# A minibinder for a Salmonella 2OG-Fe(II) oxygenase family protein

Target, from Salmonella enterica: FKDQTSNIRINHYPPCPTPDLGFGIGPHQDTGVLTVLAQDNVGGLEVWRKSDGQWIGVKPIPNSYIINVGSIMQVWSNDMYQSPVHRVTVNSKKERFSIPFFLKPAHYTMVAPLEELLGGSRCPLYREYNWGKYIRSSGKIT

Starting binder, 64 residues: EKFRFEIFSDFVIHVILDPGDAIVAVVLVLKDGKFYLVLKLSDGDRYSLPLSKGESQVVRIRRQ

Computed backbone of the complex, before any changes:
Amino acid sequence: FKDQTSNIRINHYPPCPTPDLGFGIGPHQDTGVLTVLAQDNVGGLEVWRKSDGQWIGVKPIPNSYIINVGSIMQVWSNDMYQSPVHRVTVNSKKERFSIPFFLKPAHYTMVAPLEELLGGSRCPLYREYNWGKYIRSSGKIT
Amino acid sequence: EKFRFEIFSDFVIHVILDPGDAIVAVVLVLKDGKFYLVLKLSDGDRYSLPLSKGESQVVRIRRQ
């Protein structure tokens, strides 16, 4: 194997963003590596705060992006980074526009806690899974 | 220097750019047990953001 010093680098150019019309989306976690979100000034994004069990509104800020960790990063880090539960509420009279970038690995990628991040004192919390199989099973409509 | 602070739940990062700037590429790097998010901006500049563990971050990227 080639020089793989203790660093892992994932070069992934997300697909072209698909604009999202502001429909409500129930509580969920993102399944990929992470999400980079550009949103308009309408609002409606809420994140679950685990410490007190409250939904916290994410106020739109001009010229800003919101970045949240997905479940792959949670698995890779063995819970050192946790994917937030979030939702989008249906707002009043305004459509909401957002442009998400979903960072995803190749379909053949095996996802498991990374040995570099486990240390000698931590047990792996997750079993290995194949990303491509995971997407097919979670996205099936039968 | 503009600085905007908002309270988010765990592991949410709010990245604030100057007007007219946009993120055009994202690279995730793991180095020395830490994740870094490398952001390429529309003006060609790159910024490396360390991801904090267990808390939300507000990051302001500014051109001088």

The binder's second strand pairs with the target strand carrying Y65 and I67. Its third and fourth strands cover a largely hydrophobic patch formed by the target's helical M73, W76 and L117 and loop residue Y81. Every structure and binding outcome here is a model's prediction, not a measurement.

## D18→P

D18→P leaves predicted binding unchanged. Aspartate and proline both only graze target N63 from this loop position, and binder S9 and P19 each shed a contact at no evident cost.

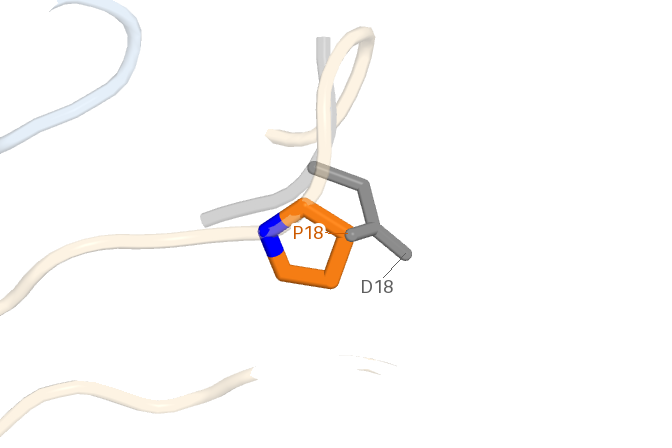
D18→P, with no target residue near enough to draw; close-ups show old side chains in gray, new ones in orange and target residues in blue. Each close-up shows one of several predicted models, with close polar atoms joined by dashes; the text counts only contacts that most of the models share.

## I23→F

I23→F brings a predicted loss. The ring still lies against target Y65 and reaches V36, but the loop's backbone hydrogen bond to Y65 disappears. The extra bulk may displace the loop.

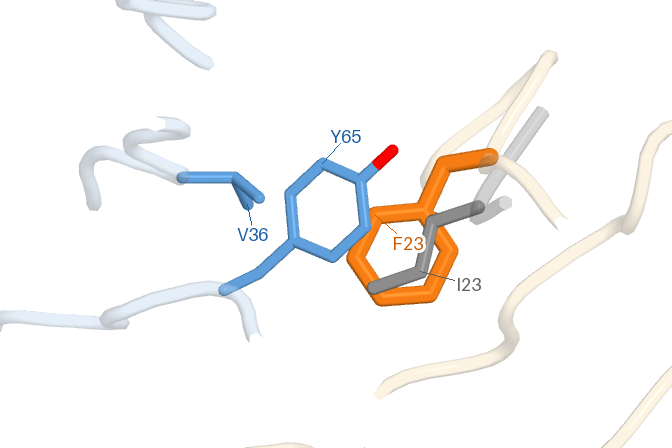
I23→F with target V36 and Y65.

## L30→A

With L30→A, the prediction holds level. This third-strand leucine rests on target E116 and L117, whereas alanine only brushes L114. Binder F35 gains a backbone hydrogen bond to target Y81, and the leucine's packing appears dispensable.

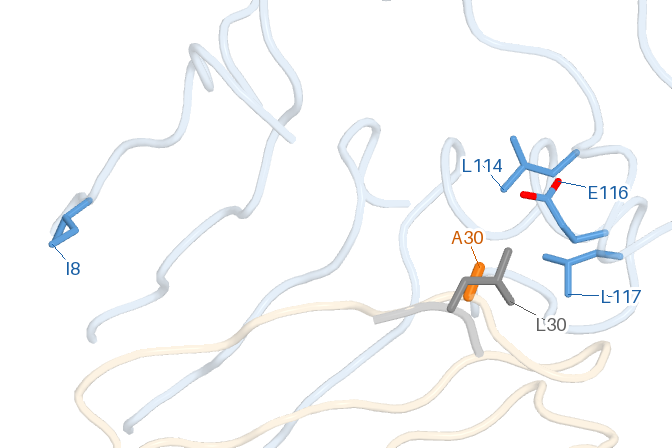
L30→A with target I8, L114, E116 and L117.

## L28→V + L30→E + G33→H

Together, L28→V + L30→E + G33→H make no predicted difference. V28 keeps target M73, trading W76 for I10 and L34. E30 puts a like charge near target E116, while loop residue H33 hydrogen-bonds to that residue's backbone and packs against L117. These effects may cancel.

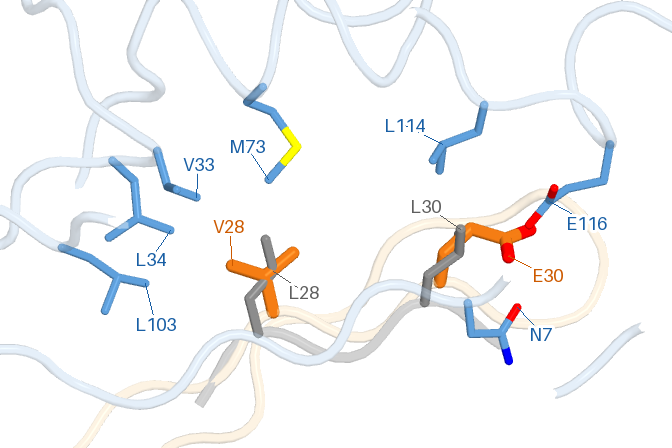
L28→V + L30→E with target N7, V33, L34, M73, L103, L114 and E116.

## F11→E + L30→V + L39→S

A large predicted loss follows F11→E + L30→V + L39→S, and the binder cannot be placed reliably. Swapping the loop ring that covers target Y81 and Q82 for a charge is a plausible cause. A polar serine in the fourth strand could also disturb the binder's fold.

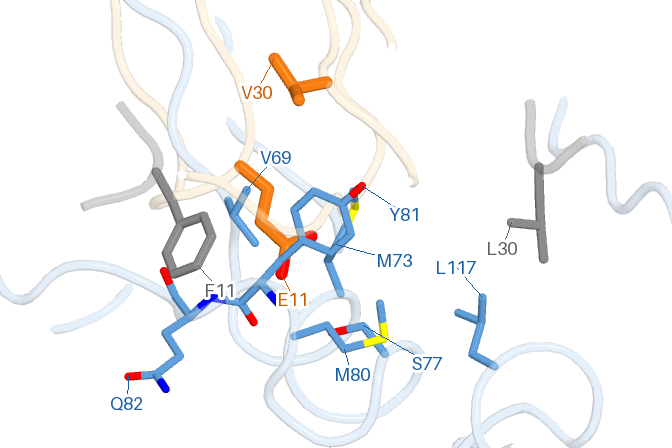
F11→E + L30→V overlaid on the earlier pose, with target M73, Y81, Q82 and L117.

## F11→D + V15→L + L30→R

F11→D + V15→L + L30→R gives a predicted loss, with an uncertain binding arrangement. An acid again replaces the ring beside target Y81. However, V15, which pairs with target Y65 and packs against I67, also grows, and no replacement is tested alone.

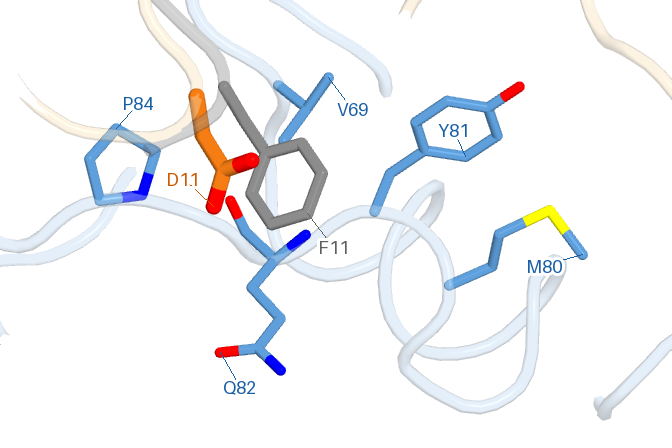
F11→D with target V69, M80, Y81, Q82 and P84.

## E6→N + I16→W + F35→I

For E6→N + I16→W + F35→I, the result is a predicted loss, without a dependable structure to explain it. The design removes the fourth-strand ring spanning target M73, W76, Y81 and L117, and adds bulk beside I61. Either could matter.

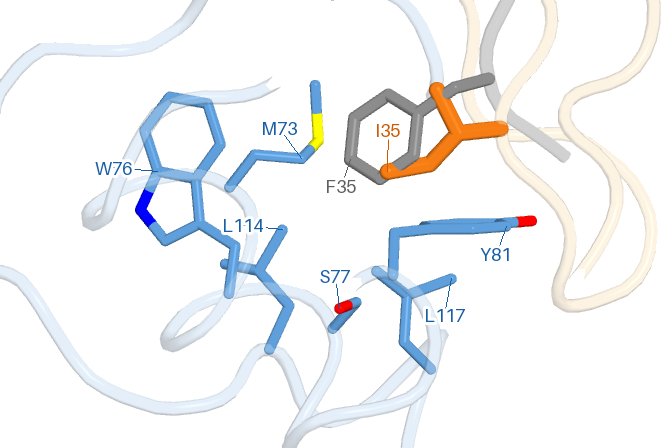
F35→I with target M73, W76, S77, Y81, L114 and L117.

## E6→S

Predicted binding stays much the same with E6→S. The first-strand glutamate only skims target K59 and I61, and serine finds no lasting partner. Nearby, binder F11 exchanges target Q82 for R49, and V12 exchanges V47 for V58 and I66.

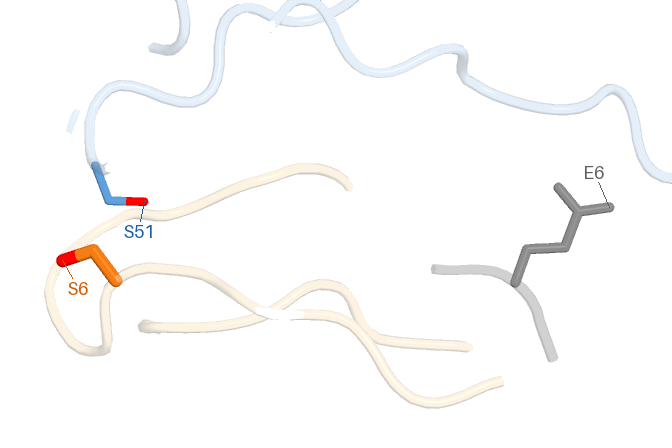
E6→S with target S51, the old binder overlaid on the new pose.

## I23→Y

I23→Y produces a large predicted loss, and the binder's position becomes uncertain. Both aromatic replacements fare worse than isoleucine, suggesting that the loop beside target Y65 accommodates rings poorly.

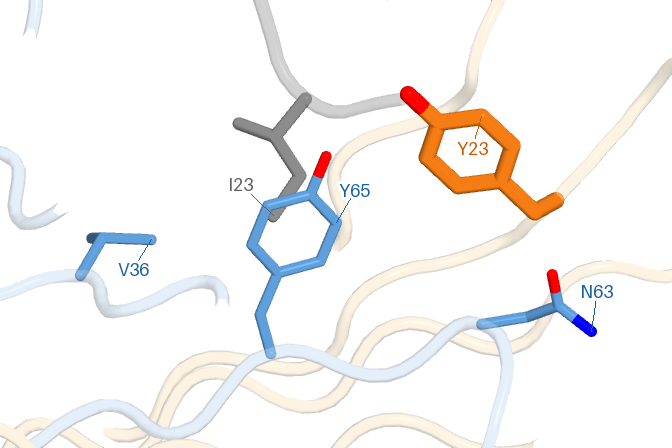
I23→Y overlaid on the earlier pose, with target V36, N63 and Y65.

## V27→E

V27→E yields a predicted gain. The third-strand valine has no lasting target contact, whereas glutamate forms a salt bridge with target R9. Binder V26 also settles against target F101, so charge pairing and packing may both help. This becomes the best design so far.

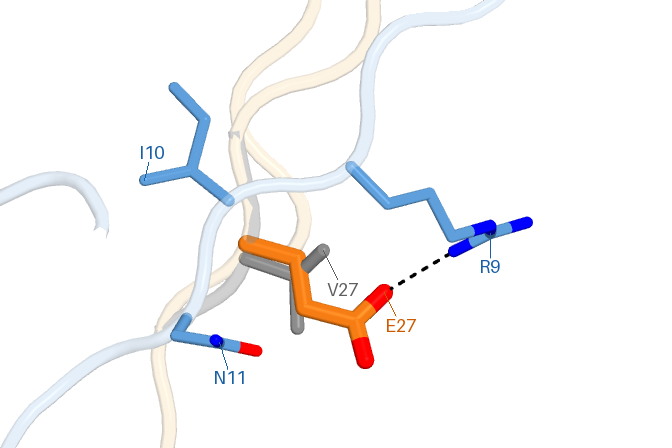
V27→E with target R9, I10 and N11.

## L17→T

L17→T registers a predicted loss. At the end of the paired strand, threonine keeps the backbone bond with target N63, adds another hydrogen bond to it and still touches Y65. Leucine may cover that ring better, and binder F11 also loses target Y81.

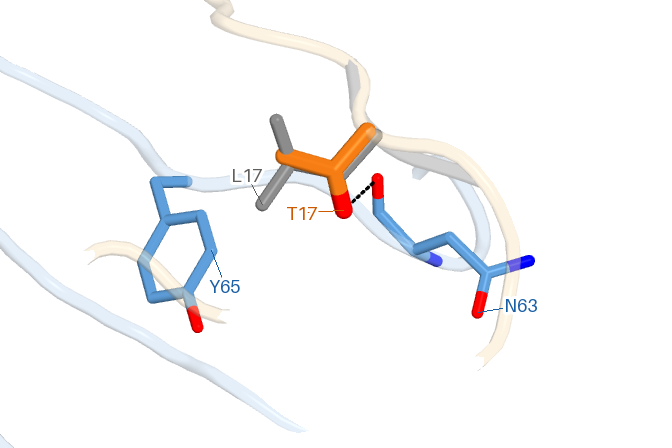
L17→T with target N63 and Y65.

## V29→L

The prediction is flat for V29→L. Valine in the third strand grazes target N7 and I8, and the longer leucine packs against N7. Hydrophobic contact with a polar residue may offer little.

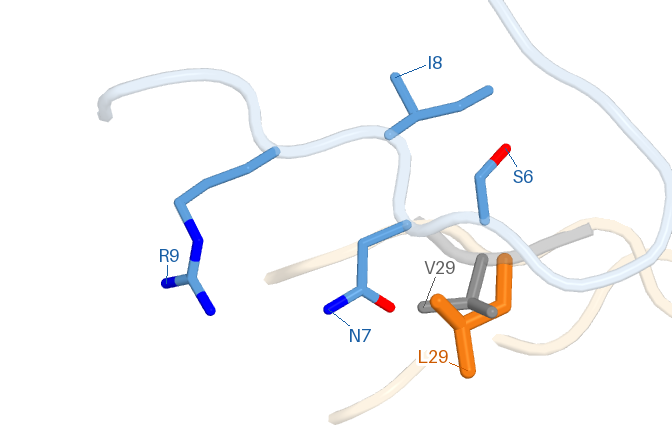
V29→L with target S6, N7, I8 and R9.

## P19→E + E27→Y + L37→M

P19→E + E27→Y + L37→M shows neither predicted gain nor loss. Contact with target N63 loosens, the R9 salt bridge vanishes, and methionine takes over leucine's packing on target L34 and I67. The bridge thus seems inessential in this combination. E27 stays in the best design so far.

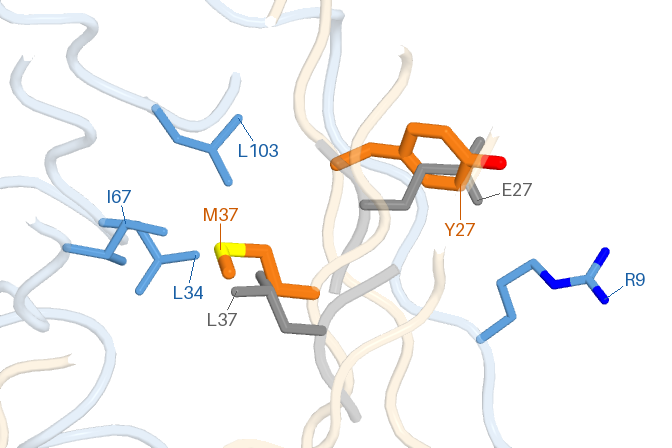
E27→Y + L37→M with target R9, L34, I67 and L103.

## F3→L + A22→S + G54→F

Combining F3→L + A22→S + G54→F delivers a predicted gain, which the replaced loop residues' own contacts do not explain. L3 and F54 have no lasting target partner, and S22, like alanine, only brushes target Y65.

Elsewhere, binder F11 gains a backbone hydrogen bond with target V69, F8 meets I56 and V12 meets P84, while binder K53 leaves M80 and Y81. The binder may sit differently, but no single replacement can take the credit. All three carry forward.

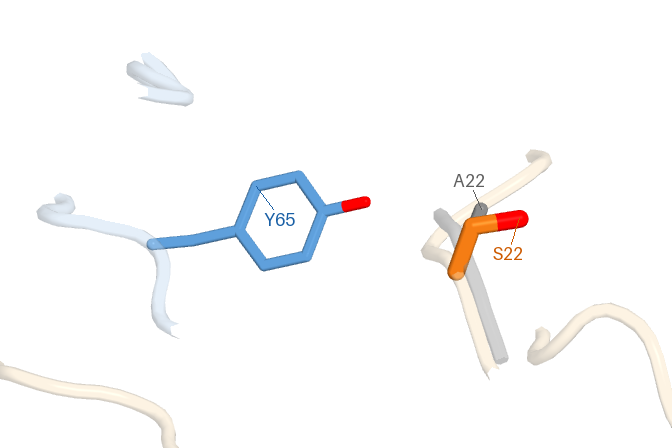
A22→S with target Y65.

## H14→A

H14→A earns a predicted gain. Histidine in the pairing strand packs against target I61 and I66, which alanine merely grazes. Binder E6 now reaches target I61, while F8 leaves I56. A small side chain may let the strands fit more comfortably, and A14 joins the best design so far.

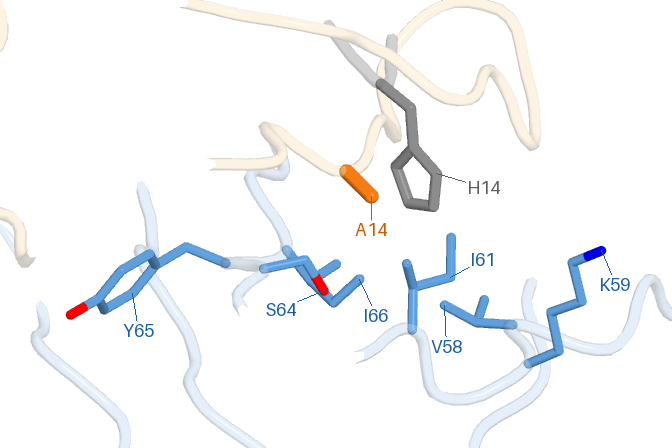
H14→A with target V58, K59, I61, S64, Y65 and I66.

## S9→V + V24→Y + F35→W

The outcome of S9→V + V24→Y + F35→W is a large predicted loss. Contacts actually spread: V9 packs against target V47, R49 and I56, and W35 adds I8 and L114, though Y24 finds no partner. Yet the backbone hydrogen bonds from binder positions 35 and 51 to target Y81 both vanish. Tryptophan may be too large, although its effect is not isolated.

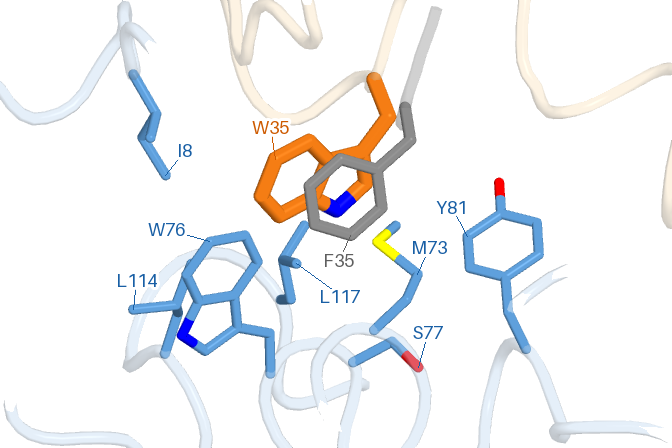
F35→W with target I8, M73, W76, S77, Y81, L114 and L117.

## F8→I + L30→R + F35→L

F8→I + L30→R + F35→L comes out as a large predicted loss. I8 keeps target V58 but drops K59, and R30 trades L117 for a salt bridge with target E116. L35 retains only L117, giving up M73, W76 and Y81. The new charge pair apparently cannot offset the lost packing.

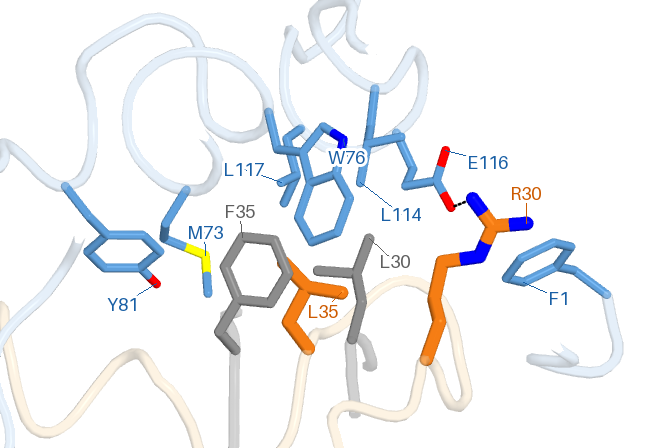
L30→R + F35→L with target M73, W76, Y81, E116 and L117.

## F35→L

Alone, F35→L causes a predicted loss. Leucine touches target Y81 and L117 but misses M73 and W76, and both backbone hydrogen bonds to Y81 disappear. Phenylalanine's broad ring appears to fill this patch better. The steeper drop in the preceding design suggests that its other replacements add a cost.

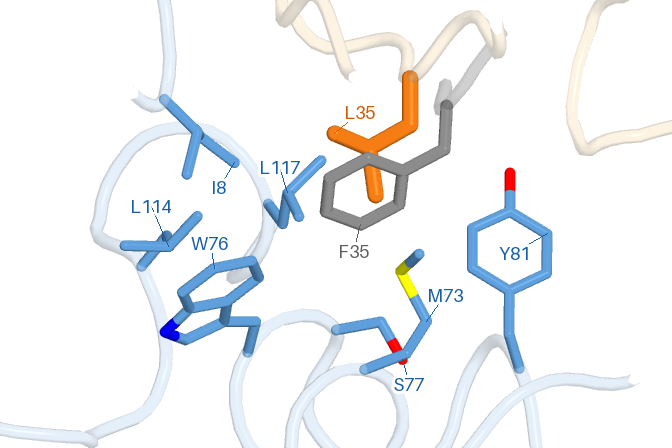
F35→L with target I8, M73, W76, S77, Y81, L114 and L117.

## The final design

The best design overall carries F3→L + H14→A + A22→S + V27→E + G54→F. It shows a large predicted gain over the start, with a confidently modelled interface.

Final binder: EKLRFEIFSDFVIAVILDPGDSIVAVELVLKDGKFYLVLKLSDGDRYSLPLSKFESQVVRIRRQ

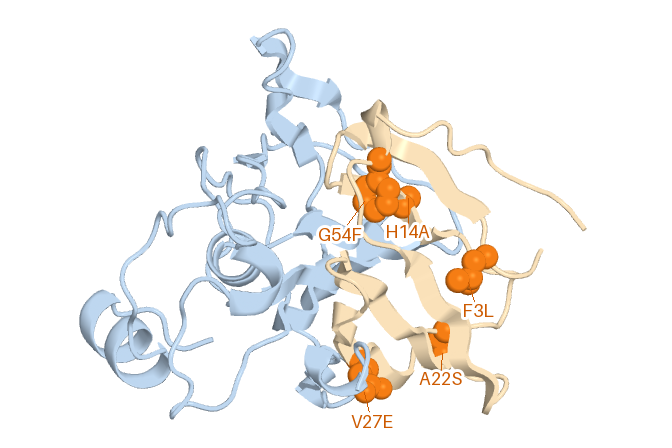
The final complex, with the target pale blue, the binder pale orange and side chains that differ from the start as orange spheres.

## What the target wants

The predictions favor backbone pairing from binder F11, I13, V15 and L17 to target V69, I67, Y65 and N63, with a small side chain at binder position 14. Beside target Y65, they prefer the aliphatic L17 and I23. Avoid threonine at 17 and aromatic rings at 23.

On the hydrophobic patch, they favor phenylalanine at binder position 35, flanked by L28 and L37, with backbone hydrogen bonds to target Y81 intact. Leucine at 35 is a predicted loss alone, while isoleucine and tryptophan there, like acids in place of F11, appear only in losing combinations.

Glutamate at binder position 27 is favored over valine, although its salt bridge with target R9 is absent from the final model's steady contacts. Binder positions 6, 18, 29 and 30 tolerate some change. Extra contacts alone do not ensure a predicted gain, particularly when backbone hydrogen bonds are lost.